# Substitutions in a nanobody against an archaeal HK97 gp10 family protein

The target is an HK97 gp10 family phage protein from Archaea, possibly one domain of it.

Target sequence: MVKQISLDAWQVKHLTDLLAKGSEAATKTGRPIVLYRQTVEEENDCYEEIVCTITDGYVIEQTVTSGGVLPPSFGQQRVFAVEKYPQELLKKSRDRFLELIDLLEEQLG

Starting nanobody, numbered sequentially rather than by an antibody scheme: EVQLVESGGGLVQPGGSLRLSCAASGFFSINDAMSWVRQAPGKGLEWVATIVELLERIDYVDSVKGRFTISRDNAKKSLYLQMNSLRAEDTAVYYCAKSPLYNSGFNYDYRGQGTLVTVSS

Folding the sequences together gives this model.
């Protein structure tokens, strides 16, 4: 218990530092950086996905649906301060949290 | 307040190409979806293509895939549509449009005056 809590705190700080680097990169280029995409539902060439993007100071999760002859439809958007997103992601999915750390270490490391 | 001005339309033969431009004044946010829509004579509005910079996402209606390319230039506050291999059924007034990404369906209310493309032999 105590050992796991200390590891989680270190990993939260580590991801926060990585996201800060991503936010600085997005600010410097003026372009957002897509952190990950997750398919939520897929049927008959139509799909729903969550796109997670970092921009200057924020992480944004946006649901989008598209397919066929219809324009994209935009669903729920969730906005997080960079420094708050790691803890929120850890609460939601440890697997995604760890995957994001690995991804950002490879891309920003 | 956003104002959108389309240009680049004209008369072209089937198989030809045109490049449409849309100049924005006011807000030109990466948080908005930018789209091209068209209206053929006597018909309703048809969605053509959408680019969402925030999401690195581009979508096309099936009938134009492989022939049309949407792009944007944030420094120039401009949206473009490169149209190749034009067909008679592409004849329409083309509009650019802006839509927010959240709590809305796709919305054409923020569009310009349009530019006419006529594809005729």
């Amino acid at each position: 218990m105590v050992k796991q809590i200390s590891l989680d705190a270190w990993q939260v700080k580590h991801l926060t530092d990585l996201l800060a680097k991503g936010s600085e990169a997005a600010t410097k280029t003026g372009r957002p950086i897509v952190l990950y995409r997750q398919t939520v539902e897929e049927e008959n060439d139509c799909y729903e996905e969550i796109v997670c993007t970092i921009t200057d100071g924020y992480v944004i999760e946006q649901t989008v649906t598209s397919g066929g002859v219809l324009p994209p439809s935009f669903g729920q958007q969730r906005v997080f301060a960079v420094e708050k997103y790691p803890q929120e992601l850890l609460k939601k999915s440890r697997d995604r949290f760890l995957e994001l750390i690995d991804l950002l270490e490879e891309q920003l490391g | 307040e956003v104002q959108l001005v389309e240009s680049g339309g004209g008369l072209v033969q089937p198989g030809g190409s045109l490049r449409l431009s849309c100049a924005a004044s006011g807000f030109f946010s990466i948080n908005d979806a930018m789209s091209w829509v068209r209206q053929a004579p006597g018909k309703g509005l048809e969605w053509v293509a959408t680019i969402v910079e925030l999401l690195e996402r581009i979508d096309y209606v099936d009938s134009v895939k492989g022939r049309f390319t949407i792009s944007r230039d944030n420094a120039k506050k401009s949206l473009y549509l490169q149209m190749n291999s034009l067909r008679a059924e592409d004849t329409a007034v083309y509009y650019c449009a802006k839509s927010p990404l959240y709590n809305s369906g796709f919305n054409y209310d923020y569009r310009g005056q349009g530019t006419l493309v006529t594809v005729s032999s």

All structures and binding changes here are computed predictions, not measurements.

Step 1. What does N31Q/A33Y/E56Q do to the starting nanobody? Its N31 has no steady partner, A33 rests on target F74, and E56 touches target V34 and makes a backbone hydrogen bond to target R37. Prediction: The variant outperforms the start in silico and becomes the running best. Q31 grazes target I60, Y33 adds hydrogen bonds to target Q62 and Q77, and Q56 adds one to the backbone of target P32. These bonds may explain the gain, though no single substitution can be credited.

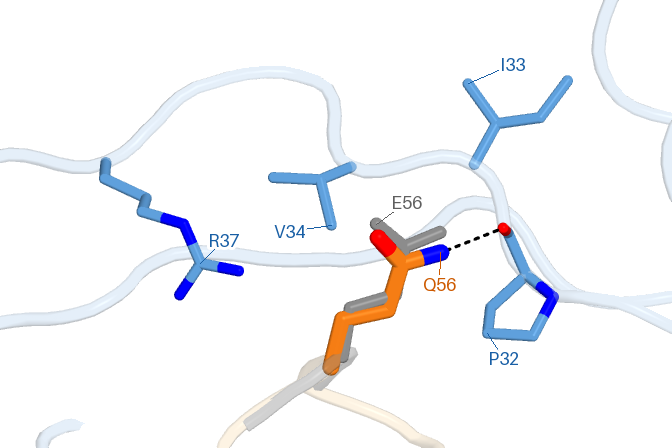
E56Q beside target P32, I33, V34 and R37, with the old side chain gray, the new one orange and target residues blue. In every panel, a dashed line is a polar contact in that particular model; the text counts only contacts that most of the models share.

Step 2. How does Y102T/S104G in CDR3 fare? Binder Y102 only brushes target F74, and S104 skims target P72 and S73. Prediction: The calculation favors the pair, which is carried forward. Both new residues just graze target F74. Elsewhere, binder Q31 takes over from Y33 in bonding to target Q77, Y33 leaves target Q62, and binder L54 and L101 settle against target P32 and F74, respectively. Smaller loop residues may let the others seat better.

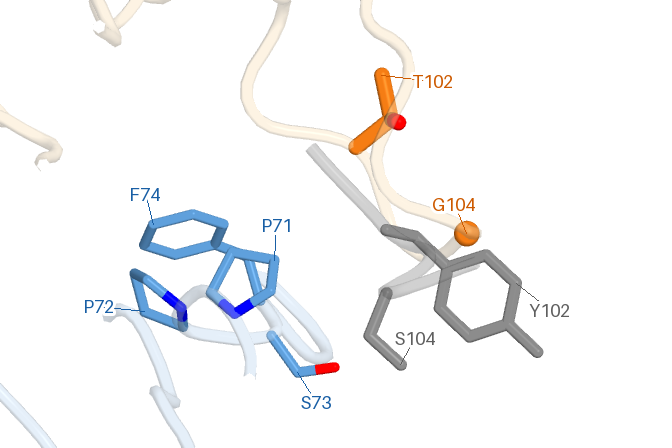
Y102T/S104G with target P71, P72, S73 and F74.

Step 3. What happens with R57Q/L101F? Binder R57 forms a salt bridge with target E49 and leans on target V64, while L101 meets target F74. Prediction: The variant is strongly disfavored, and the model cannot place it reliably. Glutamine lacks the charge for a salt bridge and phenylalanine needs more room, so either could be responsible.

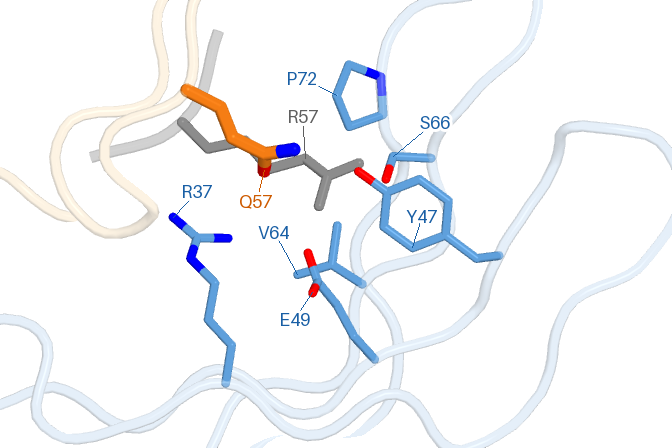
R57Q with target R37, Y47, E49, V64, S66 and P72.

Step 4. What about T50V/L54F/L55H in CDR2? T50 touches target P72, and L54 touches target P32 and I60. L55 nestles against target V51, Q62 and F74, with a backbone hydrogen bond to target R37. Prediction: Modelled binding is much weaker than for the running best. No dependable pose emerges, so it is only a guess that rings fit poorly where the leucines sit.

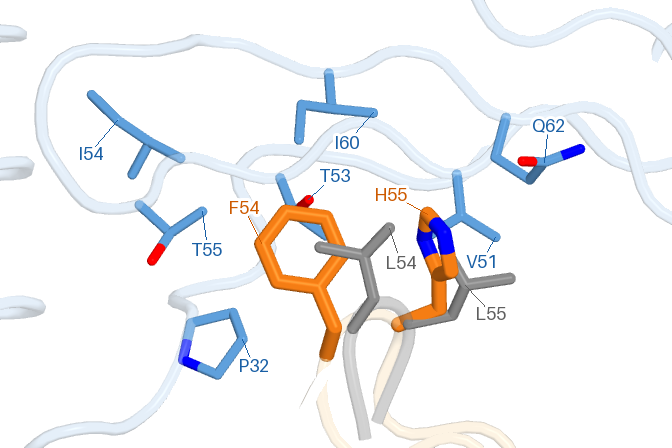
L54F/L55H laid onto the earlier design's pose, with target P32, V51, T53, I54, T55, I60 and Q62.

Step 5. How does R57T/G104Y compare? Binder R57 pairs with target E49, and G104 lightly touches target F74. Prediction: It underperforms by a wide margin in silico. T57 hydrogen-bonds to target R37, Y104 still only grazes target F74, and binder Q31 loses its bond to target Q77. A short, neutral side chain is probably a poor replacement for the charged arginine.

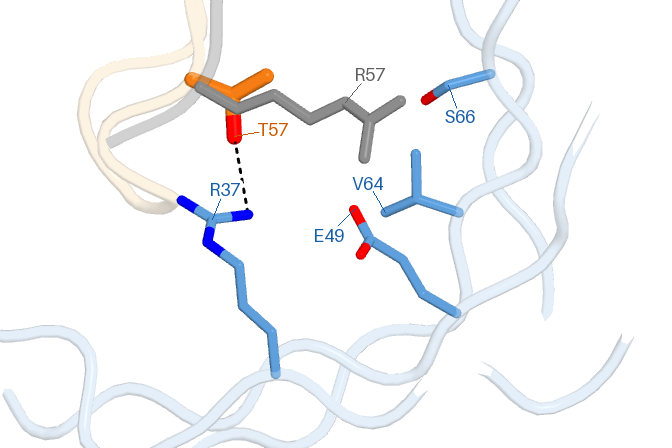
R57T with target R37, E49, V64 and S66.

Step 6. What follows from Y33W/N103Y? Binder Y33 lies against target F74, and N103 against target G75. Prediction: The calculation heavily disfavors this pair. W33 still meets target F74, but Y103 finds no steady partner, and binder Q31 no longer bonds to target Q77. The bulkier tryptophan may disturb its neighbors, though its effect is not isolated.

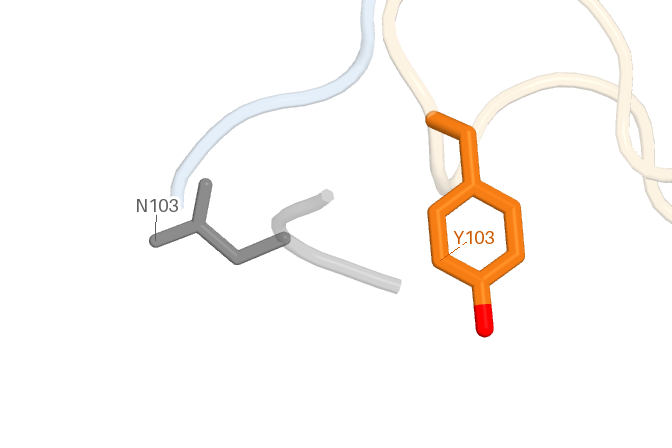
N103Y with the old binder laid onto the new pose and no target residue close enough to draw.

Step 7. Where does V52T/R57L/N103F land? Binder V52 touches target F74, R57 engages target E49 and V64, and N103 touches target G75. Prediction: It falls far below the running best in silico. T52 stays on target F74, which F103 only brushes, and L57 lies against target V64 and P72. Nonpolar contact seems not to make up for the salt bridge, although the other substitutions may also cost something.

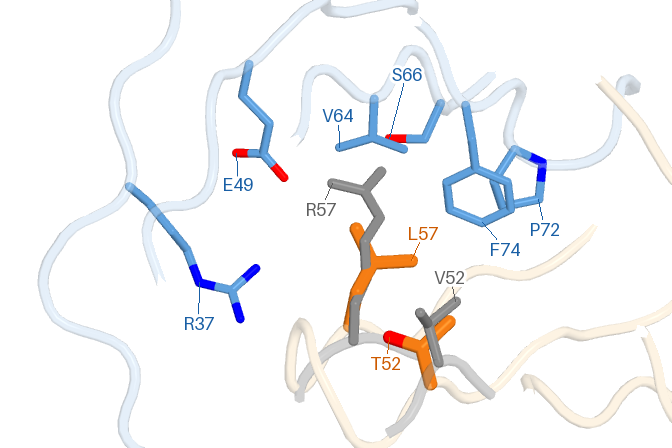
V52T/R57L with target R37, E49, V64, S66, P72 and F74.

Step 8. What does D59A/F106L change? Binder D59 sits on target P72, and F106 on target P71. Prediction: The variant is expected to bind much more weakly. Both smaller residues keep their proline partners, but binder T50 loses target P72 and binder R57 loses target V64. Aromatic rings stack well on proline, so removing one may loosen this region, as may trimming the aspartate.

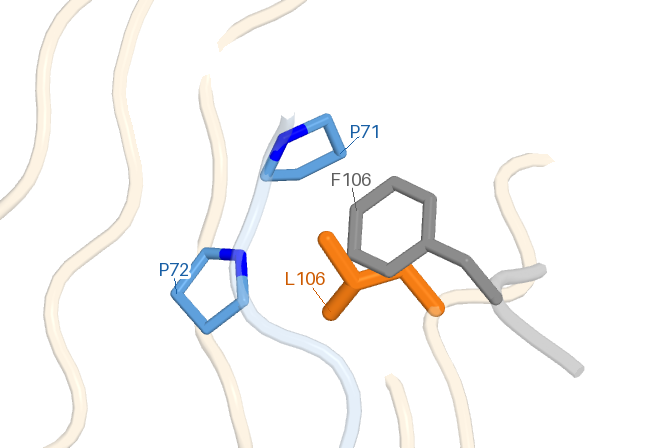
F106L with target P71 and P72.

Step 9. How does the model respond to E53A/R57K/G104N? Binder E53 and R57 form salt bridges with target R31 and E49, respectively, while G104 skims target F74. Prediction: The trio is strongly disfavored and yields no trustworthy pose. Alanine cannot form the first bridge, and lysine, though positive, may lack the reach or geometry for the second.

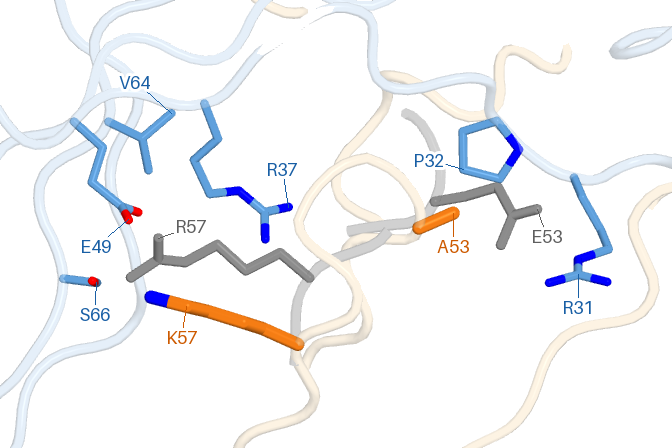
E53A/R57K with target R31, P32, R37, E49, V64 and S66.

Step 10. What comes of Y33A/Q56L/T102Y? Binder Y33 rests on target F74, T102 grazes it, and Q56 touches target V34 and hydrogen-bonds to target R31 and R37. Prediction: This variant underperforms in silico. A33 keeps target F74, Y102 has no steady contact, and L56 trades the bond to target R31 for contact with target P32. Binder I30 and L54 lose that proline and binder Q31 loses target Q77, which together may explain the drop.

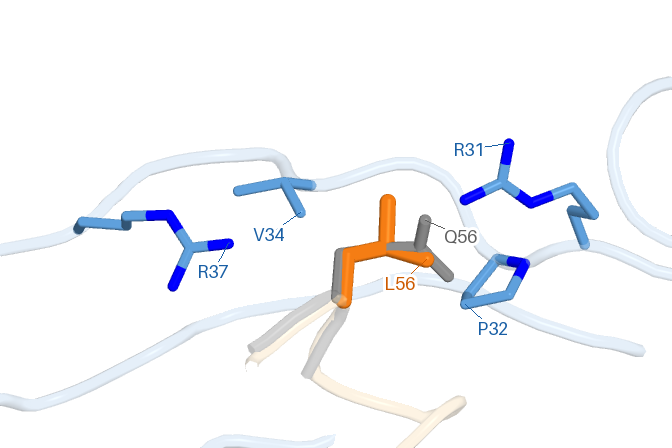
Q56L with target R31, P32, V34 and R37.

Step 11. What is the effect of Y33F/T50W? Binder Y33 and T50 touch target F74 and P72, respectively. Prediction: Computed binding weakens sharply. Both contacts survive, but binder W47 loses target P72, Q56 loses its backbone bond to target R37, and binder R57 ends up near that like-charged arginine. A large tryptophan may be pushing the interface out of alignment.

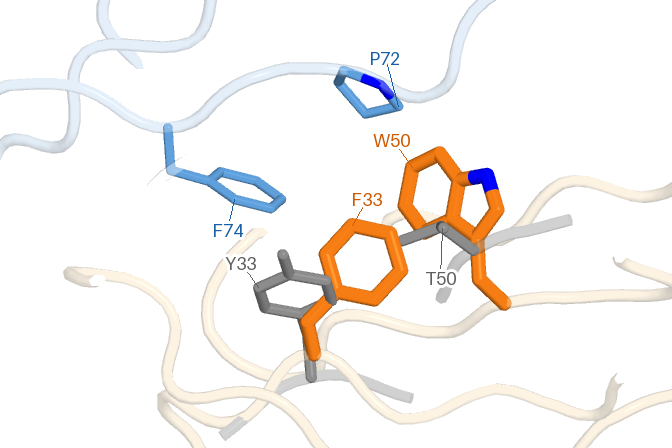
Y33F/T50W with target P72 and F74.

Step 12. How does L55F/Y108L do? Binder L55 fits against target V51, Q62 and F74, while Y108 only brushes target P71. Prediction: The pair greatly underperforms in silico, with no reliable pose to inspect. As in step 4, a ring at position 55 may fit poorly, but neither step tests that alone.

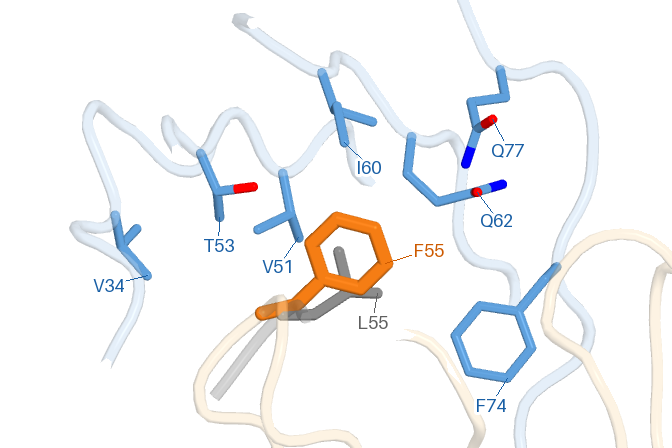
L55F with target V34, V51, T53, I60, Q62, F74 and Q77.

Step 13. What about G104F/F106Q? Binder G104 makes glancing contact with target F74, and F106 covers target P71. Prediction: The calculation disfavors the change. F104 finds no steady partner, while Q106 remains on target P71. A polar amide is plausibly a poorer match for proline than an aromatic ring.

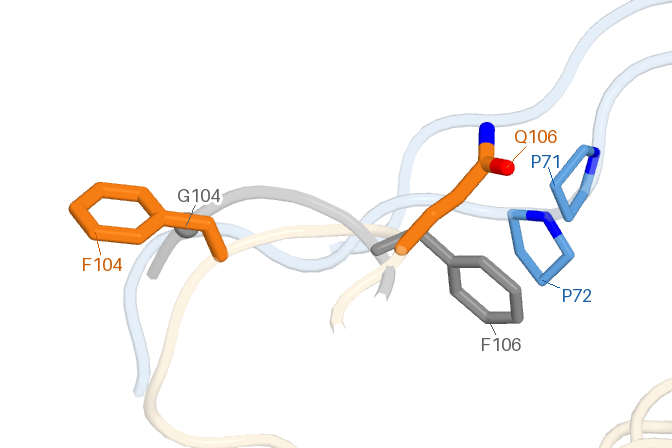
G104F/F106Q with target P71 and P72.

Step 14. Where does L54V/Q56D lead? Binder L54 touches target P32 and I60, and Q56 contacts target R31, V34 and R37. Prediction: The variant is predicted to bind more weakly. V54 meets target T55 and I60 and makes a backbone bond to target T53, while D56 gains a salt bridge to target R37. However, binder E53 loses its bridge to target R31, and binder I30 and L55 lose some packing, which may outweigh the gains.

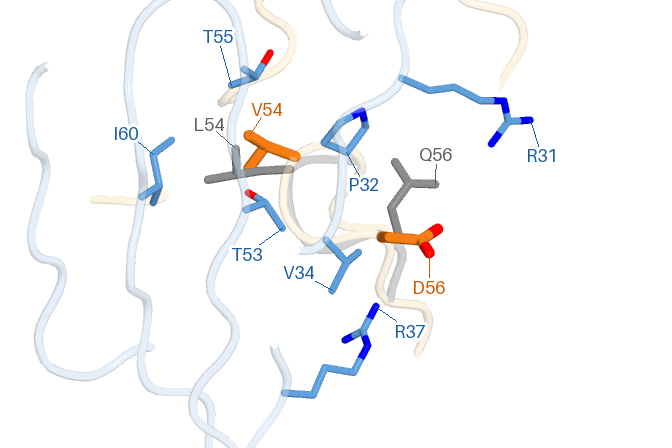
L54V/Q56D with target R31, P32, V34, R37, T53, T55 and I60.

Step 15. What does T102A/N103Y do? Binder T102 skims target F74, and N103 lies against target G75. Prediction: The result is about level in silico, so the running best stays. Neither new residue holds a steady contact, suggesting that the old contacts contribute little. This also points toward Y33W as the likelier problem in step 6.

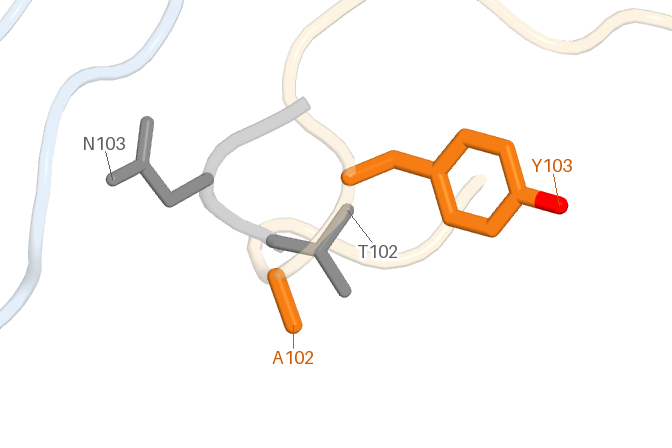
T102A/N103Y with the old binder laid onto the new pose and no target residue near enough to draw.

Step 16. How does Y33L/D59R turn out? Binder Y33 meets target F74, and D59 meets target P72. Prediction: It is strongly disfavored, and its pose is too uncertain for contacts to explain why. One possibility is that a long, positive side chain fits badly near binder R57.

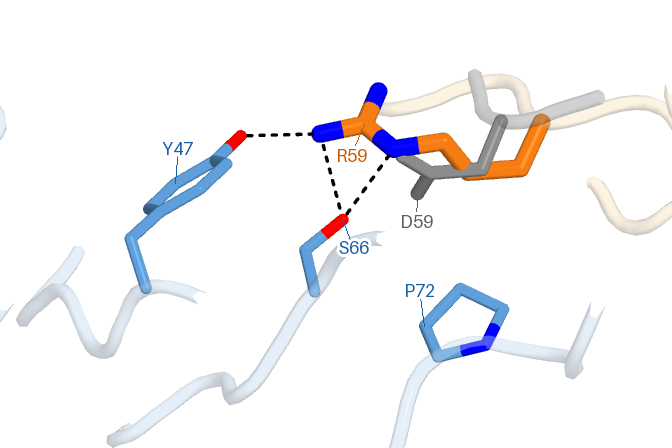
D59R with target Y47, S66 and P72.

Step 17. What results from Y33A/Q56L/L101I? Binder Y33 and L101 both touch target F74, and Q56 contacts target R31, V34 and R37. Prediction: Modelled binding is essentially unchanged, and the variant is not kept. A33 and I101 retain target F74, I101 adds target Q62, and L56 again meets target P32 as binder I30 and L54 leave it. The contrast with step 10 suggests that I101 helps, that Y102 hurts, or both.

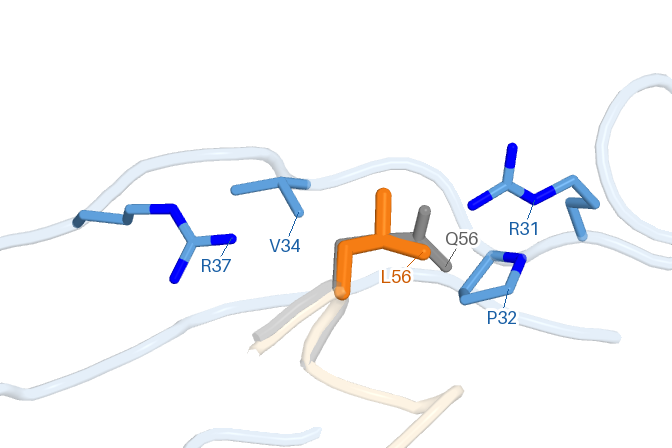
Q56L among target R31, P32, V34 and R37.

Step 18. How does V52I/L101I compare? Binder V52 and L101 both rest against target F74. Prediction: The variant is predicted to bind more tightly and becomes the running best. Both isoleucines keep that contact, I52 also reaches target P72, and binder R57 gains a hydrogen bond to target Y47. Binder L54 and L55 lose target P32 and F74, respectively, but a closer nonpolar fit from the isoleucines may more than compensate.

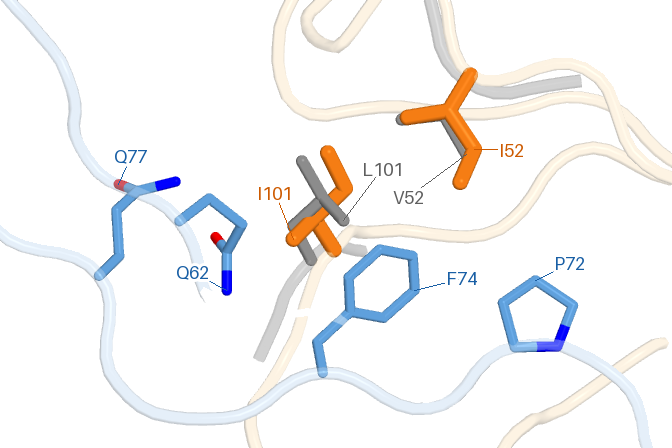
V52I/L101I with target Q62, P72, F74 and Q77.

The overall best is the step 18 design, N31Q/A33Y/V52I/E56Q/L101I/Y102T/S104G. It far outperforms the start in silico, and its interface is predicted with confidence.

Final sequence: EVQLVESGGGLVQPGGSLRLSCAASGFFSIQDYMSWVRQAPGKGLEWVATIIELLQRIDYVDSVKGRFTISRDNAKKSLYLQMNSLRAEDTAVYYCAKSPITNGGFNYDYRGQGTLVTVSS

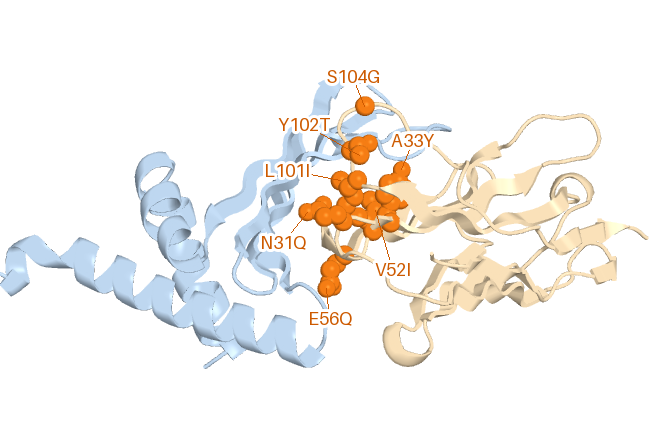
The whole final complex, with the target pale blue, the binder pale orange and side chains that differ from the start as orange spheres.

Against this target, the predictions favor nonpolar packing supported by two salt bridges, from binder E53 to target R31 and from binder R57 to target E49. Every variant replacing R57, even with lysine, is strongly disfavored, though each carries other substitutions. Binder Y33, I52 and I101 surround target F74, while L54 and L55 supply medium-sized aliphatic side chains for the strands bearing target V51, I60 and V64. Binder W47, T50, D59 and an aromatic F106 cover the loop containing target P71 and P72. The favored design also has glutamines at binder positions 31 and 56 and small residues at 102 and 104.

Because substitutions always come in groups, the cautions are inferences. The predictions argue against bulky rings at binder positions 50, 54 and 55, against replacing D59 or F106, and against gaining a new contact at the cost of either salt bridge.